The target is a DUF2203 domain-containing protein from a Pseudobdellovibrionaceae bacterium. Its site combines an N-terminal strand with the neighboring faces of two helices, and the binder is a 76-residue minibinder.

Target sequence: MFEIVGHSKIKIFSLKLVEDLLPLVYRVTEEYSKNVKYLMACVDAMPNKSSSRCLELQDEINDHIQKWQNKIERLGGKPKGLWLADFDNGDGYFCWKFPETQIKFHHGYQDGFTGRRLLDNSVENNLIDKNSTKSDTNDHENSPSSN

Starting binder: MRFIYFQNVERNPDGTYSLTVDGLFSPDPPDQSGAGLVSFTVNSAGARPRLRGLPRRLRRFIRRLIRRFRRRVRRR

A model of the two together, with the target as the first chain:
């Protein structure tokens, strides 16, 4: 059996949509975080932190972080720090931090990560009902023309 | 097998279009031990990407996805 789950141009996420994408978001973040962790260990082990090689390693770290941010943005998320992503749900953000394997938290648009709270069943049900996007992959009618 | 993906179509400054696909291929879901990332960008006027090393069913799906993308942008 070959199952295919495809998405595009999501502006407002239901809980189901972000959970459908979460294995992809998780794996992308896992691979970039492993690379950054390895390079940071290399920098930490160098006796001369001012060497040109050490500076090159630090540039590689920053490049991996920027690429991770760009990937999260392409997946419809907002990177908010290593290794955090927010997903706009219409009332605020679903809040995810690697290595969480489920979407368990949300916060208001102004609250940030430190203000995140656990979802409950009634909030999840309301967000699913209000934010479900079953339209085509190019749903411009639910978004400004600036997409 | 399972392929979860996200696609983006953007117009380039030269008037061509780019399709970017970011995906996760899982040969034995829900077991993810053999899963791998599949990411590429293709231009509407450019060569097809190389898909070497991917399973036959996934390559066939990706070729169909690219063909559909190119047909859609040619209607202009």
């Amino acid at each position: 059996m070959f199952e295919i789950v495809g998405h595009s141009k999501i502006k407002i996420f239901s809980l189901k949509l972000v959970e459908d994408l979460l294995p992809l978001v998780y794996r992308v973040t896992e691979e970039y975080s492993k690379n950054v962790k390895y390079l940071m260990a290399c920098v930490d082990a160098m006796p001369n932190k001012s060497s040109s090689r050490c500076l090159e390693l630090q540039d590689e770290i920053n490049d991996h972080i920027q690429k991770w941010q760009n990937k999260i943005e392409r997946l419809g998320g907002k990177p908010k720090g290593l290794w955090l992503a927010d997903f706009d749900n219409g009332d605020g953000y679903f809040c995810w931090k690697f290595p969480e394997t489920q979407i368990k938290f949300h916060h208001g648009y102004q609250d940030g990560f430190t203000g995140r709270r656990l979802l409950d069943n009634s909030v999840e049900n309301n967000l699913i009902d209000k934010n479900s996007t079953k339209s085509d992959t190019n749903d411009h009618e639910n978004s400004p023309s600036s997409n | 097998m399972r392929f979860i993906y996200f696609q983006n179509v953007e117009r380039n400054p030269d008037g061509t279009y780019s399709l970017t696909v970011d995906g996760l291929f899982s040969p034995d879901p829900p077991d993810q031990s053999g899963a791998g990332l599949v990411s590429f960008t293709v231009n509407s006027a450019g060569a097809r990407p190389r898909l070497r090393g991917l399973p036959r069913r996934l390559r066939r799906f990706i070729r169909r996805l690219i063909r559909r993308f190119r047909r859609r942008v040619r209607r202009r």

The binder's first strand pairs with the target's, while its second and third strands meet the helices. All structures and binding effects here are computed, and none is measured. Each mutant is built on and compared with the current lead, the best design so far. Mutations always refer to the binder.

## Mutant 1

What do A35P and G36A do where a loop enters the third strand?

Prediction: The pair is predicted to be harmful. Pro35 keeps alanine's backbone hydrogen bond to target Arg27, while Ala36 loses glycine's faint touch there. Either mutation may restrict the backbone unfavorably. The starting design remains the current lead.

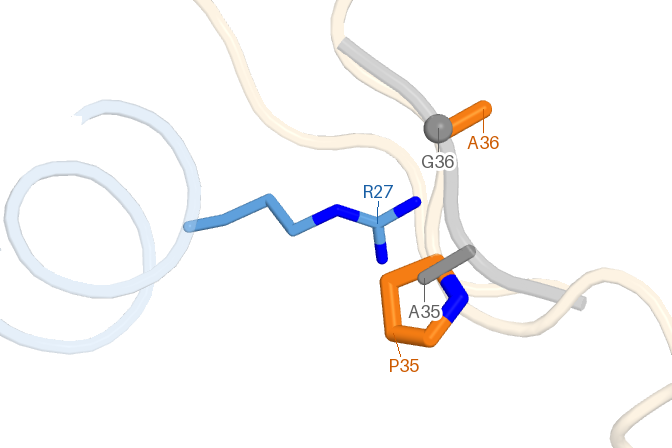
A35P and G36A beside target Arg27, with old side chains gray, new ones orange and target residues blue. Here and below, any dashes link polar atoms that lie close in one sampled model; the description keeps to bonds found in a majority of the models.

## Mutant 2

How does Q32L fare in the same loop?

Prediction: It is predicted to be helpful. Glutamine only grazes target Pro23 and Arg27, whereas leucine packs against Pro23, plausibly because a nonpolar side chain suits the proline ring. Binder Phe25 also gains contact with target Phe2. Q32L is carried forward.

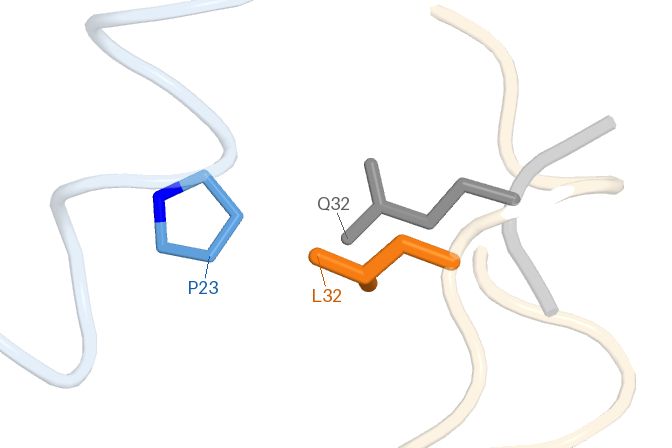
Q32L beside target Pro23.

## Mutant 3

What follows from F3H in the first strand and A35E in the loop?

Prediction: Together they are predicted to be very harmful. Phe3 normally rests on target Phe2 and pairs with Glu3 and Val5, while Ala35 hydrogen-bonds to target Arg27. The mutant has no reliable pose, so its contacts cannot be read.

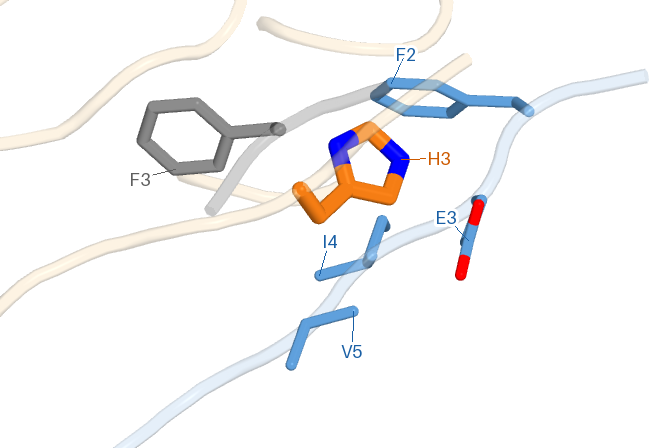
F3H laid onto the earlier design's pose, near target Phe2, Glu3, Ile4 and Val5.

## Mutant 4

What about S26L in the second strand?

Prediction: A strongly harmful effect is predicted. Neither serine nor leucine steadily touches the target. Binder Phe25 leaves target Phe2, while binder Phe3 and Ile4 gain packing. These changes do not explain so large a setback.

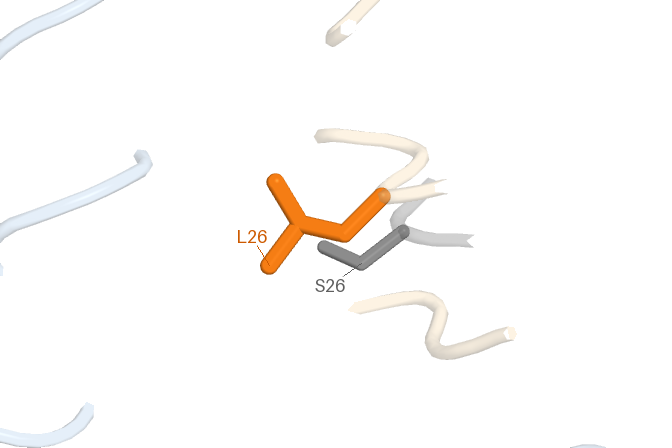
S26L, with no target residue close enough to draw.

## Mutant 5

How do D22H and L24H affect the second strand?

Prediction: This mutant is predicted to be severely harmful. In the current lead, Asp22 forms salt bridges with target Lys71 and Arg74, and Leu24 lies against target Pro23, Leu24 and Arg27. Histidines probably replace neither the negative charge nor the nonpolar fit, though no dependable pose emerges to check this.

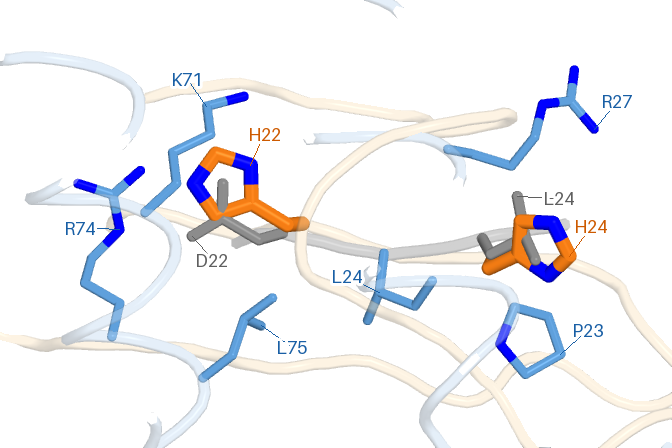
D22H and L24H laid onto the earlier design's pose, near target Pro23, Leu24, Arg27, Lys71 and Arg74.

## Mutant 6

What happens with Y5Q in the first strand and A35H in the loop?

Prediction: The combination is predicted to be very harmful. Tyr5 covers target Ile4, Val5 and Gly6, but Gln5 packs only on Ile4. The pose shifts, and this residue's backbone partners change from target Val5 and His7 to Glu3 and Val5. His35 keeps the bond to target Arg27. The slipped pairing suggests that tyrosine helps align the strands, although its role is not isolated.

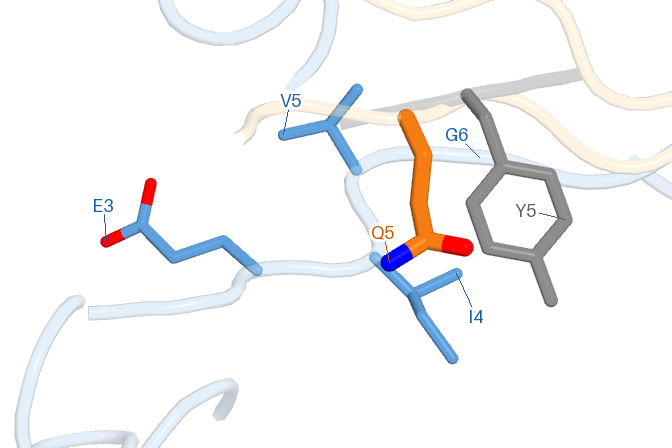
Y5Q beside target Glu3, Ile4, Val5 and Gly6.

## Mutant 7

What comes of Q7H in the first strand and R57W in the helix?

Prediction: They are predicted to be harmful. The new histidine keeps the backbone pairing with target His7, adds another hydrogen bond to it and touches Ser8. Trp57 reaches target Ile4 as well as arginine's partner, Phe2. However, binder Phe3, Phe25 and Leu58 all lose Phe2, perhaps crowded out by the bulky tryptophan.

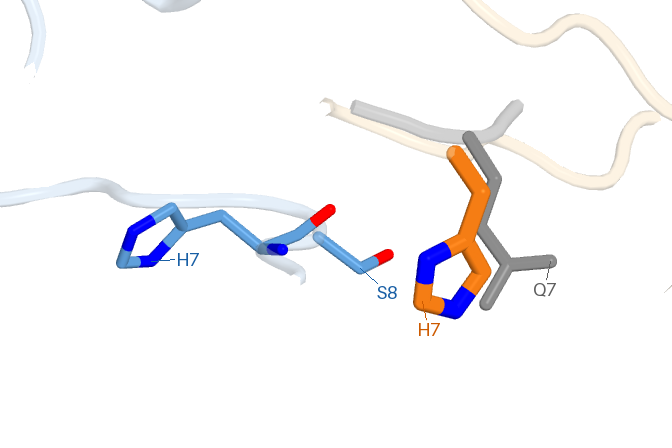
Q7H beside target His7 and Ser8.

## Mutant 8

And Q7E alone?

Prediction: It is predicted to be harmless, with no clear gain. Glutamate pairs with target His7 as glutamine does, and binder Leu32 adds a backbone bond to target Arg27. Backbone pairing probably leaves this side chain some freedom. The current lead keeps Gln7.

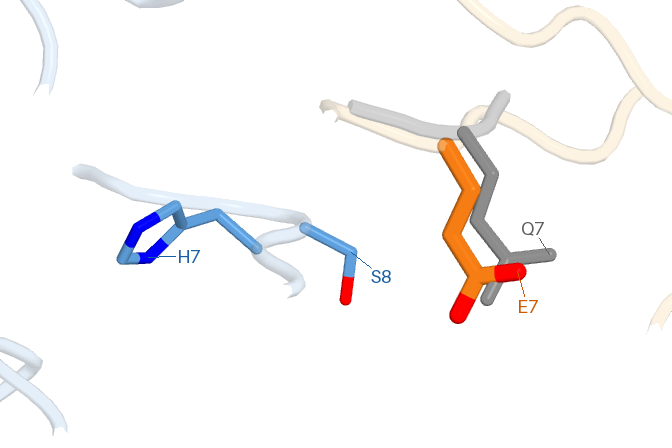
Q7E beside target His7 and Ser8.

## Mutant 9

How does L32M compare in the loop?

Prediction: The swap is predicted to be harmful. Leucine's packing on target Pro23 gives way to glancing contact with Pro23 and Arg27, much as with the original glutamine. Nonpolar character alone seems insufficient, and leucine's branched shape may fit better.

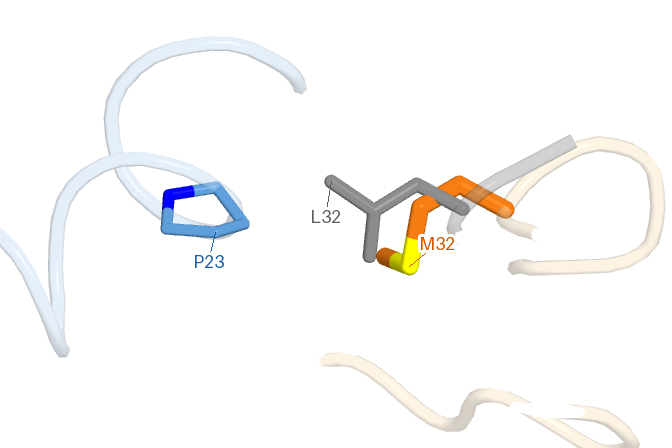
L32M beside target Pro23.

## Mutant 10

What do F6V and N8H do in the first strand?

Prediction: The pair is predicted to be helpful. Phe6 touches target His7, Ser8, Ile10, Leu21, Arg74 and Leu75, while Val6 keeps only His7 and Leu75. His8 merely brushes target Arg74, against which Asn8 packs. Elsewhere, binder Ile4 gains target Asp20, and binder Leu32 gains a backbone bond to target Arg27. Valine favors strands and may let this one settle better, but neither mutation can be credited alone. Both enter the current lead.

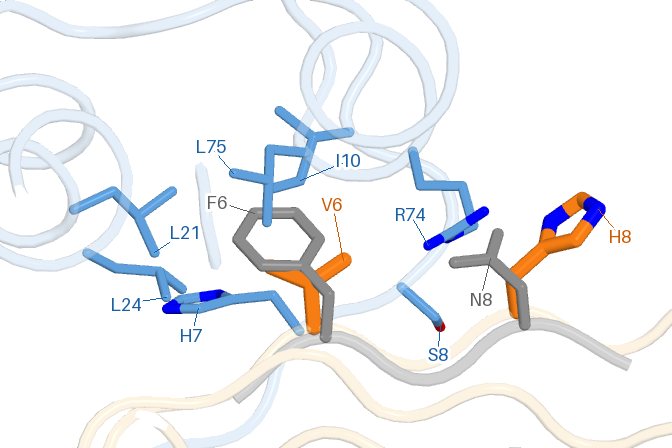
F6V and N8H among target His7, Ser8, Ile10, Leu21, Arg74 and Leu75.

## Mutant 11

What is the effect of F3I and D22Y, on the first and second strands?

Prediction: The predicted effect is strongly harmful. Ile3 preserves phenylalanine's contacts, but Tyr22 only packs against target Lys71 and Arg74, without salt bridges. Binder Glu10 picks up a bridge to Arg74, while binder Ile4 and Thr20 lose packing. The missing charge at position 22 is a likely cause, though F3I may contribute.

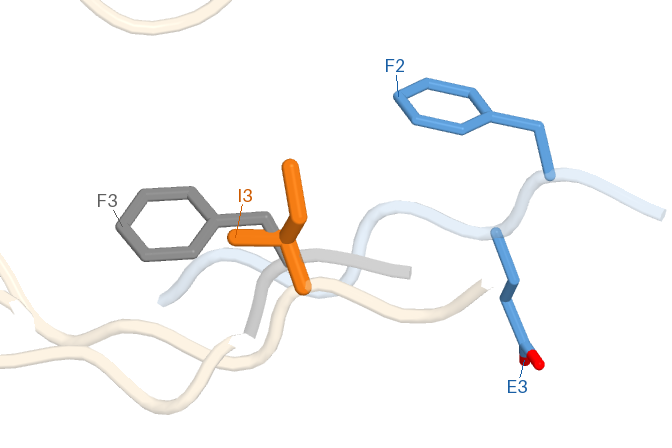
F3I beside target Phe2 and Glu3.

## Mutant 12

How do R2D and F3L fare near the start of the first strand?

Prediction: They are predicted to be very harmful. Arg2 forms a salt bridge with target Glu3, which aspartate could repel, and leucine removes the aromatic ring beside target Phe2. With no trustworthy pose, both explanations remain tentative.

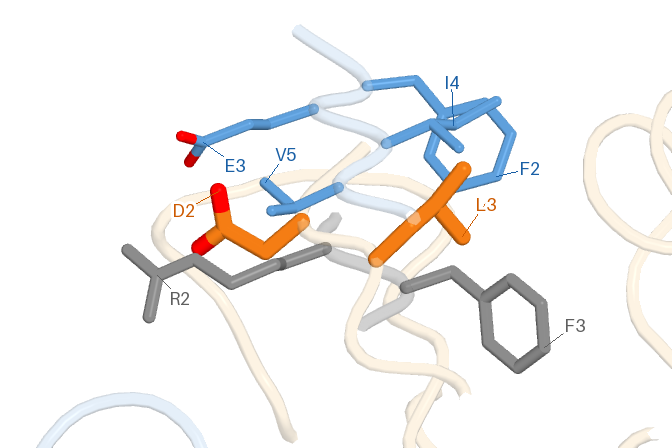
R2D and F3L laid onto the earlier design's pose, near target Phe2, Glu3, Ile4 and Val5.

## Mutant 13

What does R2Y do by itself?

Prediction: This mutation is predicted to be harmless, performing about like the current lead. Tyrosine gives up the salt bridge but lies across target Glu3 and Val5, and binder Phe3 gains target Ile4. Packing apparently can stand in for charge here. Arg2 stays.

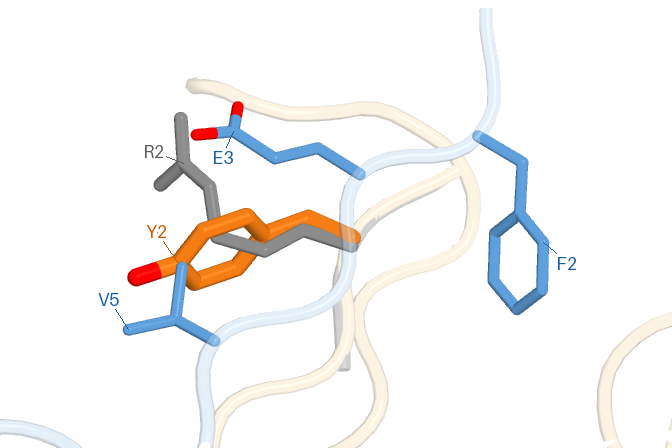
R2Y beside target Phe2, Glu3 and Val5.

## Mutant 14

What about D22N in the second strand with L32Y in the loop?

Prediction: The two are predicted to be severely harmful. Asn22 resembles aspartate in shape, yet makes only faint contacts in place of the salt bridges to target Lys71 and Arg74. Tyr32 retains target Pro23 but loses the bond to Arg27, and binder Ile4 loses packing. Charge again looks important, though both mutations may share the cost.

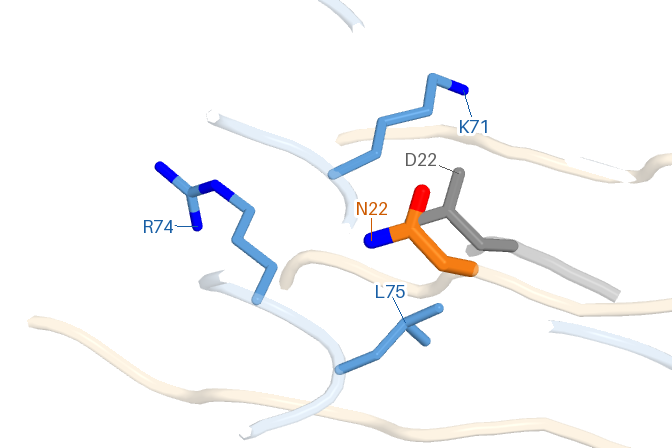
D22N near target Lys71, Arg74 and Leu75.

## Mutant 15

How does the second strand respond to G23N?

Prediction: The change is predicted to be very harmful. Gly23 only skims target Leu24, and the mutant yields no reliable pose. A side chain may not fit here, or the strand may need glycine's flexibility.

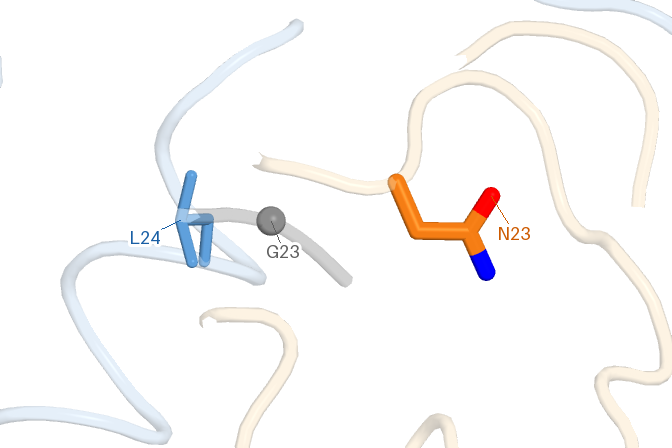
G23N laid onto the earlier design's pose, near target Leu24.

## Mutant 16

What happens next door with L24A?

Prediction: It is predicted to be strongly harmful. Leucine packs against target Pro23, Leu24 and Arg27, whereas alanine makes no lasting contact and the binder adopts a different pose. This single mutation suggests that leucine anchors the sheet on the helix.

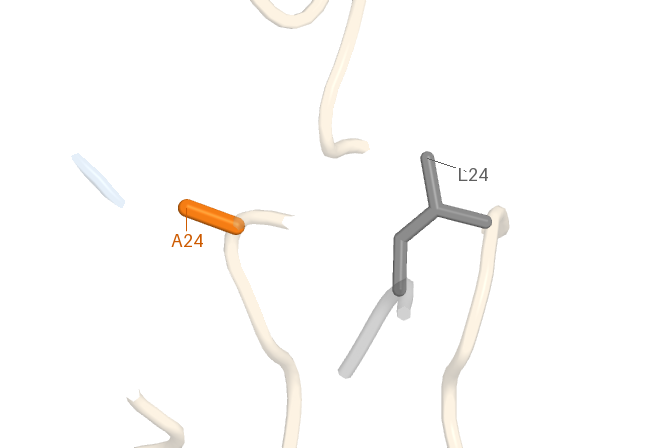
L24A with the old binder laid onto the new pose, and no target residue close enough to draw.

## Mutant 17

What do Q7F and T20Y bring to the first and second strands?

Prediction: The pair is predicted to be harmless, leaving performance roughly unchanged. Phe7 keeps the backbone pairing and adds packing on target His7 and Ser8. Tyr20 rests on target Arg74, as threonine does. The larger rings offer no clear advantage, and neither is kept.

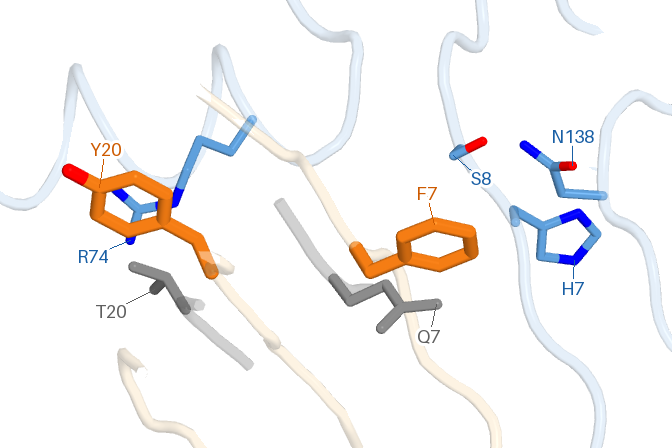
Q7F and T20Y near target His7, Ser8, Arg74 and Asn138.

## What the target wants

The best design overall is mutant 10, carrying Q32L, F6V and N8H. It is predicted to be far better than the start, with a confidently modelled interface.

Final binder: MRFIYVQHVERNPDGTYSLTVDGLFSPDPPDLSGAGLVSFTVNSAGARPRLRGLPRRLRRFIRRLIRRFRRRVRRR

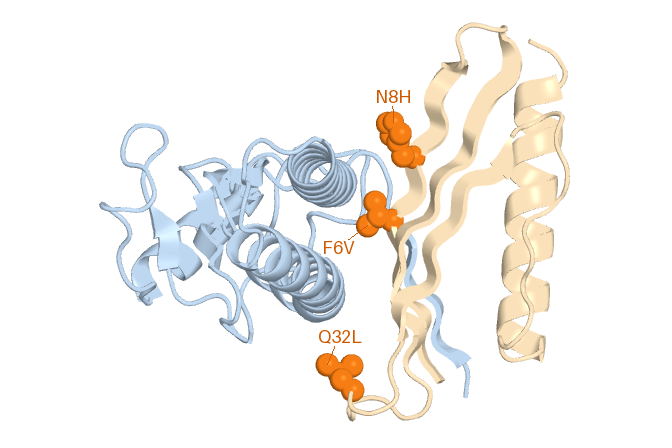
The final complex, with the target pale blue, the binder pale orange and side chains that differ from the start as orange spheres.

The predictions favor a first strand paired through binder positions 1, 3, 5 and 7 with target Met1, Glu3, Val5 and His7. Aromatic Phe3 and Tyr5 appear worth keeping, although they are only changed alongside other residues. Binder Phe3, Phe25, Arg57 and Leu58 surround target Phe2. The smaller Val6 is favored together with His8, while position 2 accepts arginine or tyrosine and position 7 tolerates varied side chains.

Against the helices, the predictions favor leucine at binder positions 24 and 32 around target Pro23, and glycine at 23. They also favor a negative charge at 22 facing target Lys71 and Arg74, though that evidence comes from double mutants.

They argue against shrinking binder Leu24, neutralizing Asp22, placing asparagine at 23, leucine at 26 or methionine at 32, and disturbing the strand alignment. Extra contacts alone do not ensure better predicted binding.